User: Here is the target, a MarR family winged helix-turn-helix transcriptional regulator from Pseudomonadota: MKIIKAPAVDKEVISEMGDTCVLMRARLISRVITAIHDEELAALGIGSAQFALLVVIYQIEPVTRAEIGRYNHQDRSTLTRNMRLLLEQGWIEEIRNPGSARGRPVLLTQAGKDLLYSAEPGWRAAQARARTLLGKQGVSAVMATAKRIMEPQPG

And here is the starting design, a 69-residue minibinder: MTRVEFAREMFEYAERLRGAAGDTEREIEALRAAFEAFRDNPGDEELQKAFWRAHRAWKDKFRRLYEAQ

Predicted complex (target, then binder):
Amino acid sequence: MKIIKAPAVDKEVISEMGDTCVLMRARLISRVITAIHDEELAALGIGSAQFALLVVIYQIEPVTRAEIGRYNHQDRSTLTRNMRLLLEQGWIEEIRNPGSARGRPVLLTQAGKDLLYSAEPGWRAAQARARTLLGKQGVSAVMATAKRIMEPQPG
Amino acid sequence: MTRVEFAREMFEYAERLRGAAGDTEREIEALRAAFEAFRDNPGDEELQKAFWRAHRAWKDKFRRLYEAQ
Repeated sequence: MKIIKAPAVDKEVISEMGDTCVLMRARLISRVITAIHDEELAALGIGSAQFALLVVIYQIEPVTRAEIGRYNHQDRSTLTRNMRLLLEQGWIEEIRNPGSARGRPVLLTQAGKDLLYSAEPGWRAAQARARTLLGKQGVSAVMATAKRIMEPQPG
Repeated sequence: MTRVEFAREMFEYAERLRGAAGDTEREIEALRAAFEAFRDNPGDEELQKAFWRAHRAWKDKFRRLYEAQ
């Protein structure tokens, strides 16, 4: 499409940006799915970001902040704040006898595991709502895309 | 980071925790073998899965010993 030099031509480009931007769509999807999970998990006093971080830690514990950041594509300052909150809540702890480990590895406490177990009904409800929203094709696309992002590019 | 590079980090971390909660030698050696097989065949999805199964087995042993202290 040719852009006209007059000021009115800029509205067609801006409409195209709004209509086609994958960044805007990805952020919208993330916000809506997050809100669904926040709603279903509210009774437990845990937000979706904290819940997801606990699950990641459980999967790869014992683990340091740096390793979580590499695994999850998260920056240091955001992880430091989130992990501090999990530590303050007593849901994770630094291991007592780290041996020669560096970076203060963490693992879930029993309270953190109990919280995740208690979250199962809310998590299942949130998943059902999110999957209905996305539809079968949407779920497949999200899962396949996330898999590509989690597998580093060759070379 | 590649999948192999991340697996190396996780295996090396398990090694650094040797003795921290008790005897995990068998699990660490199984993890080493699984890592080396995956490292040597980085495109093999079954070897990647085997590594993560070995890591889960080591983690479960580590947690049992850690929680028993």

Where does the binder sit?

Advisor: Its first and third helices lie against a patch that includes target I60, E61 and P62, the helical face bearing E67, R70 and Y71, and the strands and loop from E93 to L108. The binder's N-terminal end also reaches target E151. All structures and binding outcomes here come from computed models of the complex, not from measurements. Each step edits the best binder so far, the parent sequence, and is compared with it.

User: Suppose someone swaps in R3→Y/F6→M/F62→Y/R63→K. Is that an upgrade for binding?

Advisor: No, a predicted downgrade. In the parent sequence, helix 1 residues R3 and F6 rest against target E151/P152 and Y71, respectively. On helix 3, F62 covers target P62, while R63 pairs with target E61 and hydrogen-bonds to the backbone of target L108. The variant has no reliable placement, so the loss cannot be assigned to any one edit.

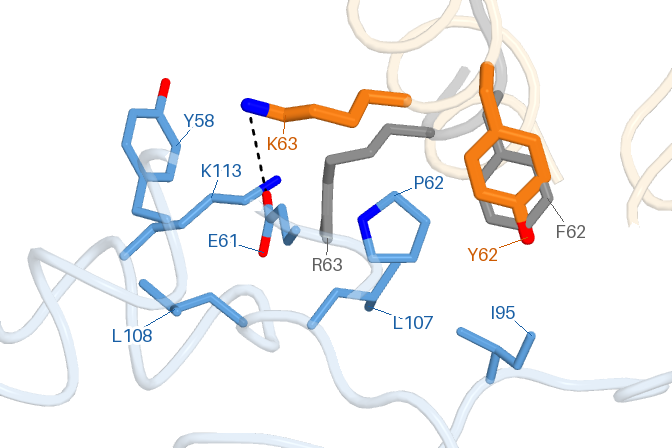
R63→K and F62→Y near target E61, P62 and L108, with old side chains in gray, new ones in orange and target residues in blue. Here and below, any dashes link polar atoms that lie close in one sampled model; the text follows the consensus of the predictions, so the two can differ.

User: Would L17→M hurt how this binder sticks to the target?

Advisor: No, likely no real effect in the model. On helix 1, leucine touches target P62, P98 and A101, whereas methionine reaches target I95. Binder F62 also gains I95, but binder R16 loses a backbone hydrogen bond to target S100. The exchanges seem to cancel, and leucine stays.

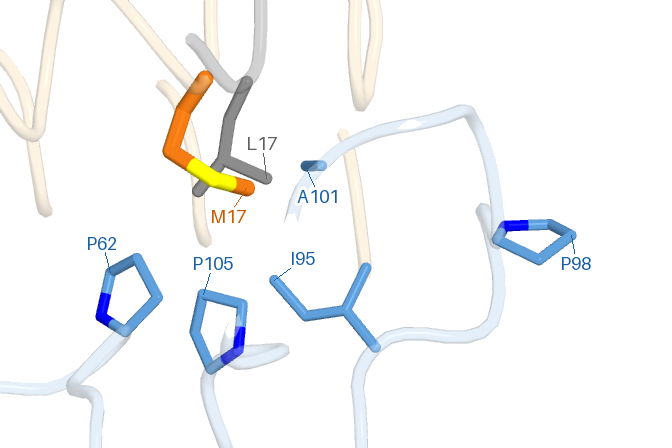
L17→M among target P62, I95, P98 and A101.

User: Describe the binding consequence of Y66→M.

Advisor: Decline, as predicted. This helix 3 tyrosine lies against target I95 and L107 and hydrogen-bonds to target E93 and R96. Methionine is hydrophobic but has neither ring nor hydroxyl, which may be why the complex becomes uncertain.

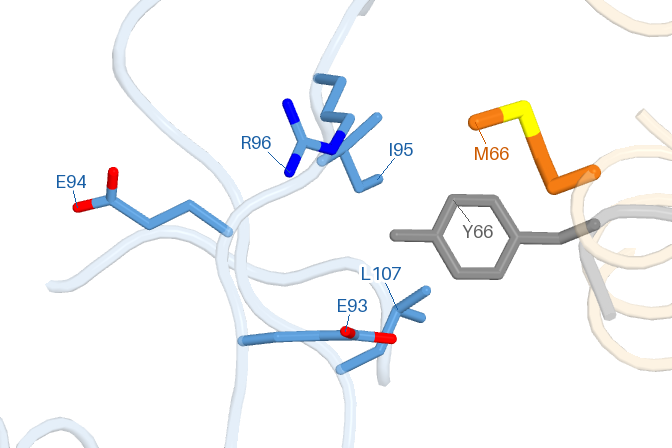
Y66→M beside target E93, I95, R96 and L107.

User: Would the binder bind better or worse after Y66→L?

Advisor: Worse, the prediction suggests, again without a dependable binding arrangement. Leucine could suit target I95 and L107, but it is shorter than tyrosine and offers nothing polar to target E93. Hydrophobicity alone appears insufficient.

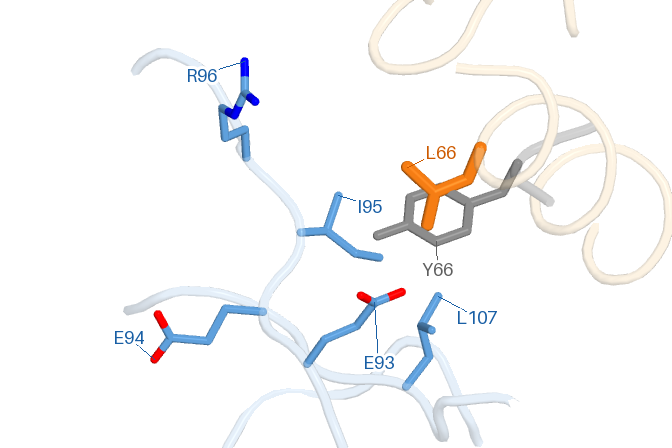
Y66→L with target E93, I95 and L107.

User: Evaluate the effect of E9→F on the binder's affinity for the target.

Advisor: No discernible effect on predicted affinity. The helix 1 glutamate forms a salt bridge with target R70, whereas phenylalanine lies against target E67 and R70. Meanwhile, binder R3 gains a salt bridge to target E151. The original charge pair seems replaceable, but without a gain the parent sequence keeps E9.

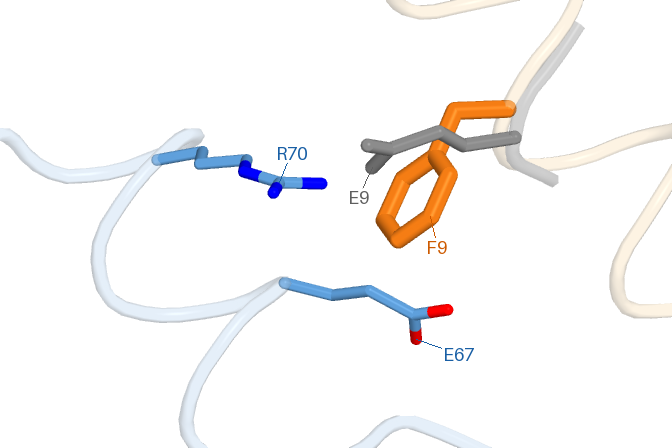
E9→F next to target E67 and R70.

User: Suppose someone tries Y66→H. Would that be an upgrade?

Advisor: No, the model makes it a downgrade and cannot place the binder with confidence. Histidine is aromatic and can hydrogen-bond, but its smaller ring probably cannot cover target I95 and L107 while reaching target E93 as tyrosine does.

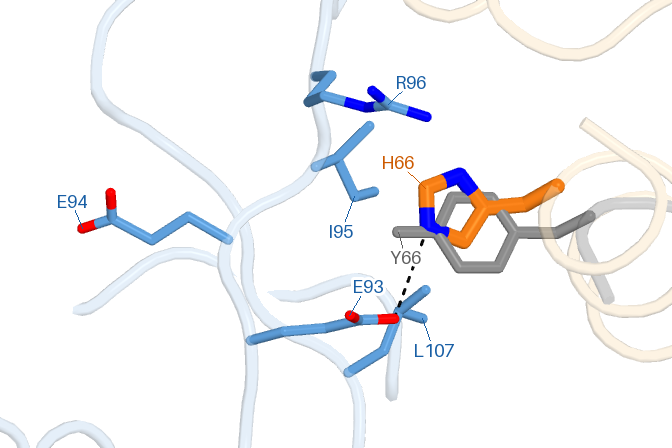
Y66→H facing target E93, R96 and L107.

User: Would Y13→M weaken the binder's hold?

Advisor: No, it is predicted to help a great deal. On helix 1, tyrosine contacts target T64, E67, A101 and P105 and hydrogen-bonds to the backbone of target R102. Methionine keeps only P105 and adds target P62. Binder F6 also gains target I60, and binder F62 gains target I95. A flexible nonpolar chain plausibly fits between the prolines and lets the helices settle better, despite the lost hydrogen bond. M13 enters the parent sequence.

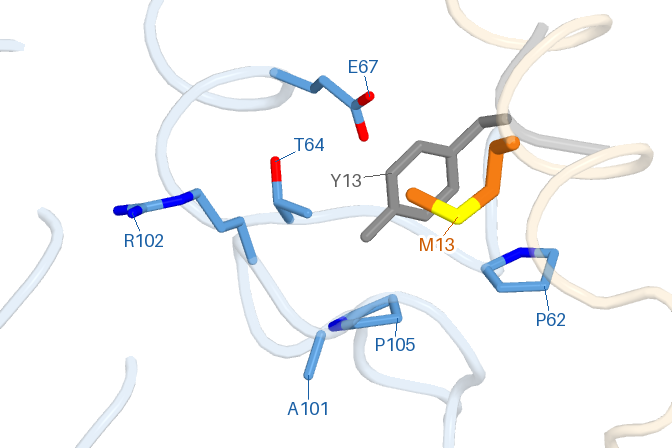
Y13→M among target P62, T64, E67, R102 and P105.

User: What does R3→F/F6→V/A20→S/H55→F do to binding?

Advisor: Improvement, by prediction. F3 gives up arginine's salt bridge to target E151 but rests against target M150 and E151, with a backbone hydrogen bond to M150. The smaller V6 keeps target Y71 and lets go of target I60. On helix 3, F55 now sits against I60, which histidine only grazed. In a binder loop, S20 makes a backbone hydrogen bond with target N97. Better nonpolar coverage may contribute, but no edit can be credited alone. All four carry forward.

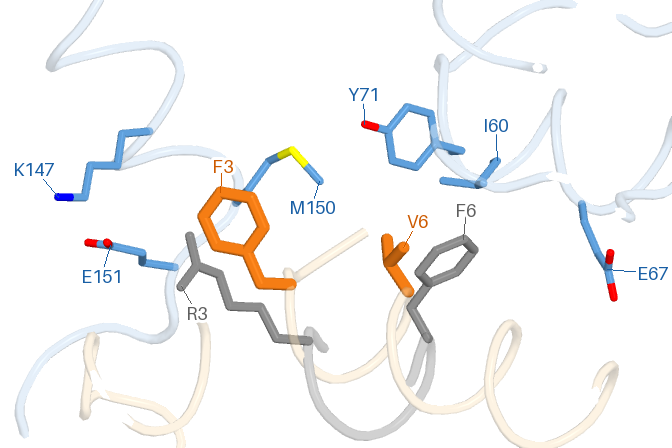
R3→F and F6→V near target I60, Y71, M150 and E151.

User: Is binding better or worse after R63→D?

Advisor: Much worse, according to the model, which finds no trustworthy arrangement. Arginine bridges to target E61 and donates a hydrogen bond to the backbone of target L108. Aspartate can do neither and probably repels E61. Removing a positive charge near target K113 evidently does not compensate.

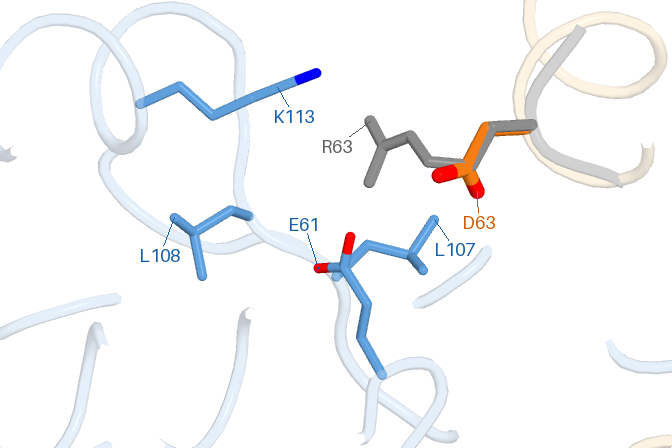
R63→D laid onto the parent sequence's pose, near target E61, L108 and K113.

User: How does R63→F affect affinity?

Advisor: Predicted affinity decreases. Phenylalanine does find contacts, against target E61 and L107, but the salt bridge and the bond to target L108 are gone. Both substitutions suggest that arginine's charge and hydrogen bonding matter more than simply filling the space.

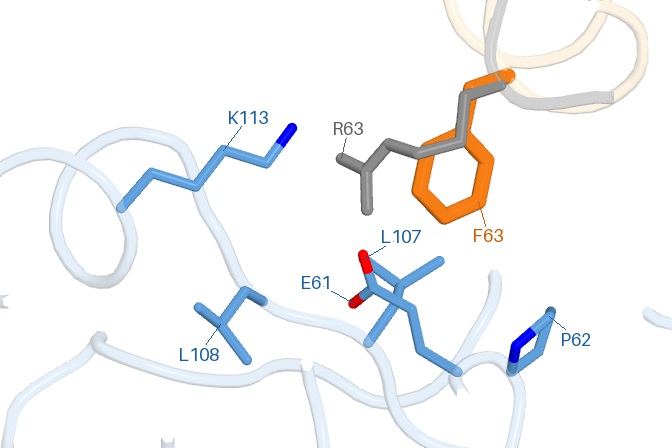
R63→F beside target E61, L107 and L108.

User: Suppose someone swaps in M13→L/R16→E/R63→K/Y66→S. Is that an upgrade?

Advisor: No, a large predicted downgrade, with the binder's placement uncertain. Position 13 changes shape beside target P62 and P105. Position 16, on helix 1, reverses a charge that paired with target E67. Lysine keeps the charge at 63 but lacks arginine's broad hydrogen-bonding head, and serine removes the ring at 66. Any of these could contribute.

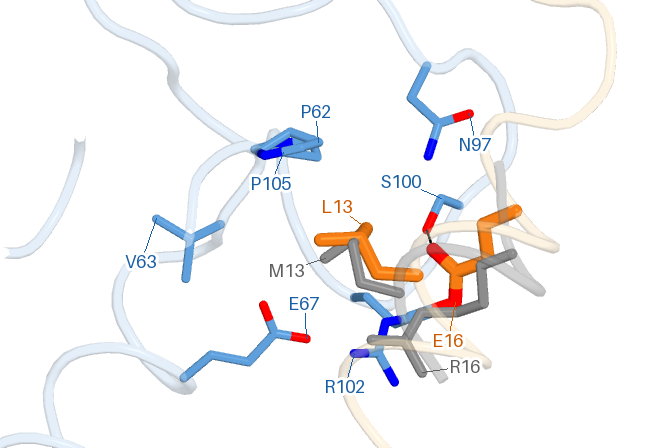
R16→E and M13→L near target P62, E67, S100 and P105.

User: Would Y66→R hurt how the binder sticks?

Advisor: Yes, it is predicted to hurt badly, and no convincing complex emerges. Arginine could in principle pair with target E93, but it replaces the ring against target I95 and L107 and brings positive charge near target R96, a likely poor trade.

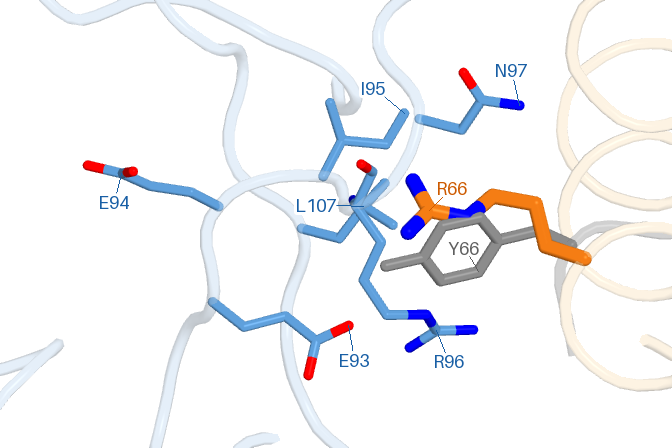
Y66→R laid onto the parent sequence's pose, beside target E93, I95, R96 and L107.

User: Give a verdict on the binding consequence of M10→R.

Advisor: Improvement, as modelled. On helix 1, methionine touches only target I60. Arginine keeps that contact, adds target V63, hydrogen-bonds to the backbones of target I60 and P62, and forms a salt bridge with target E67. Its long stem and charged tip appear to suit this mixed surface. Binder R16 shifts, trading its bonds to target E67 and S100 for hydrogen bonds to the backbones of target P98 and G103. R10 joins the parent sequence.

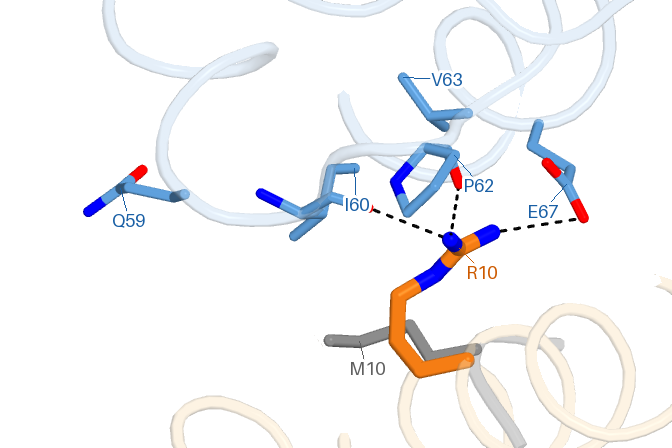
M10→R with target I60, P62, V63 and E67.

User: Would the binder bind better or worse after E9→M/R16→N/S20→A/Y66→F?

Advisor: Far worse, in the prediction. M9 touches target E67 but loses the salt bridge to target R70. N16 makes a backbone hydrogen bond with target N97 in place of arginine's bonds to target P98 and G103. A20, like serine here, only skims N97. F66 still lies against target I95 and L107 but loses the hydrogen bonds to target E93 and R96. Binder F3 also leaves target K147 and M150. The missing hydroxyl is a suspect, though these edits cannot be separated.

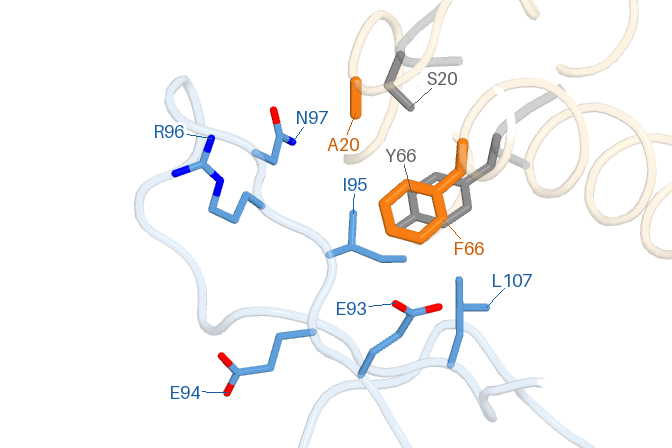
Y66→F and S20→A near target E93, I95, R96 and N97.

User: Evaluate the effect of R10→F on affinity.

Advisor: Computed affinity decreases sharply. Phenylalanine keeps target I60 and V63 and adds target Y71, but loses the backbone hydrogen bonds and the salt bridge to target E67. Binder V6 loses Y71, and binder F3 slips from target K147 and M150. With methionine also inferior to arginine, this spot seems to reward a charged hydrogen-bond donor over nonpolar bulk.

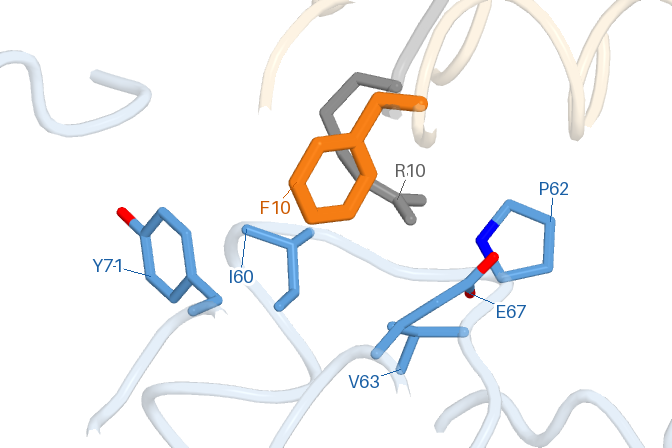
R10→F among target I60, V63, E67 and Y71.

User: Suppose someone makes Y66→R now that R10 is present. Would that be an upgrade?

Advisor: No, still a predicted downgrade. This time arginine has a defined position, forming a salt bridge with target E93 and touching target L107. It loses tyrosine's contact with target I95 and its hydrogen bonds to target R96, which the new charge pair apparently cannot replace.

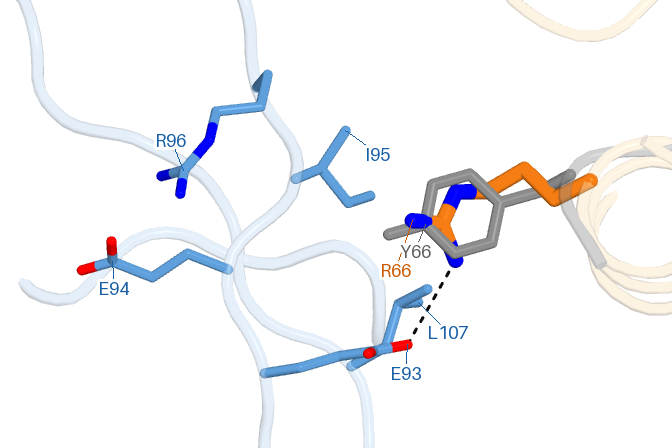
Y66→R next to target E93, R96 and L107.

User: Would Y66→K hurt binding?

Advisor: Yes, it is predicted to hurt severely. Lysine only brushes target I95, makes no salt bridge with target E93, and gives up tyrosine's hydrogen bonds. Binder R16 also loses its hold on target P98 and P105 and ends up near the like-charged target R102. The disruption seems to spread along the target's loop, and Y66 stays.

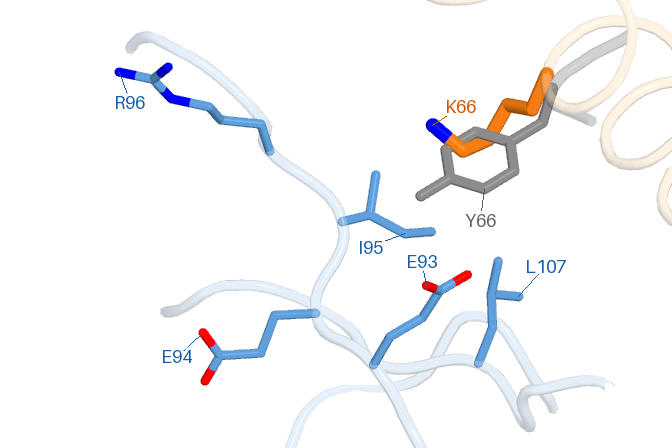
Y66→K near target E93, I95 and R96.

User: Which design comes out best overall?

Advisor: The one carrying R3→F/F6→V/M10→R/Y13→M/A20→S/H55→F. It has a confidently modelled interface and is predicted to bind far better than the starting design.

Its sequence is: MTFVEVARERFEMAERLRGSAGDTEREIEALRAAFEAFRDNPGDEELQKAFWRAFRAWKDKFRRLYEAQ

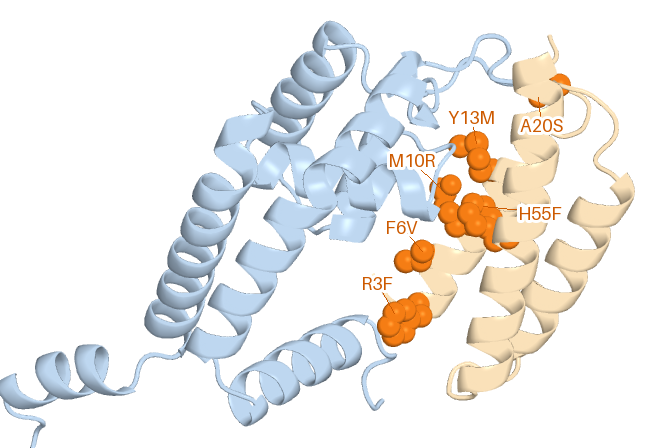
The final complex, with the target in pale blue, the binder in pale orange and side chains that differ from the start as orange spheres.

User: So what does this target want from a binder?

Advisor: The predictions favor a nonpolar center with well-placed polar anchors. Around target P62 and P105, they prefer methionine to tyrosine at binder position 13. Binder L17, W58 and F62 also cover P62, while binder W52 and F55 cover target I60.

They favor arginine at binder position 10, to engage target E67 and the nearby backbone, and at 63, to engage target E61 and L108. At 66 they favor tyrosine, which combines a ring for target I95 and L107 with hydrogen bonding to target E93 and R96. Binder F3, V6, S20 and F55 are supported only as a group, and binder R16 contacts the target's loop but is never edited alone. Binder positions 9 and 17 tolerate phenylalanine and methionine, respectively, in the starting design.

The predictions argue against phenylalanine at either arginine anchor, an acidic residue at 63, and every replacement tried for Y66, whether nonpolar, aromatic or positively charged.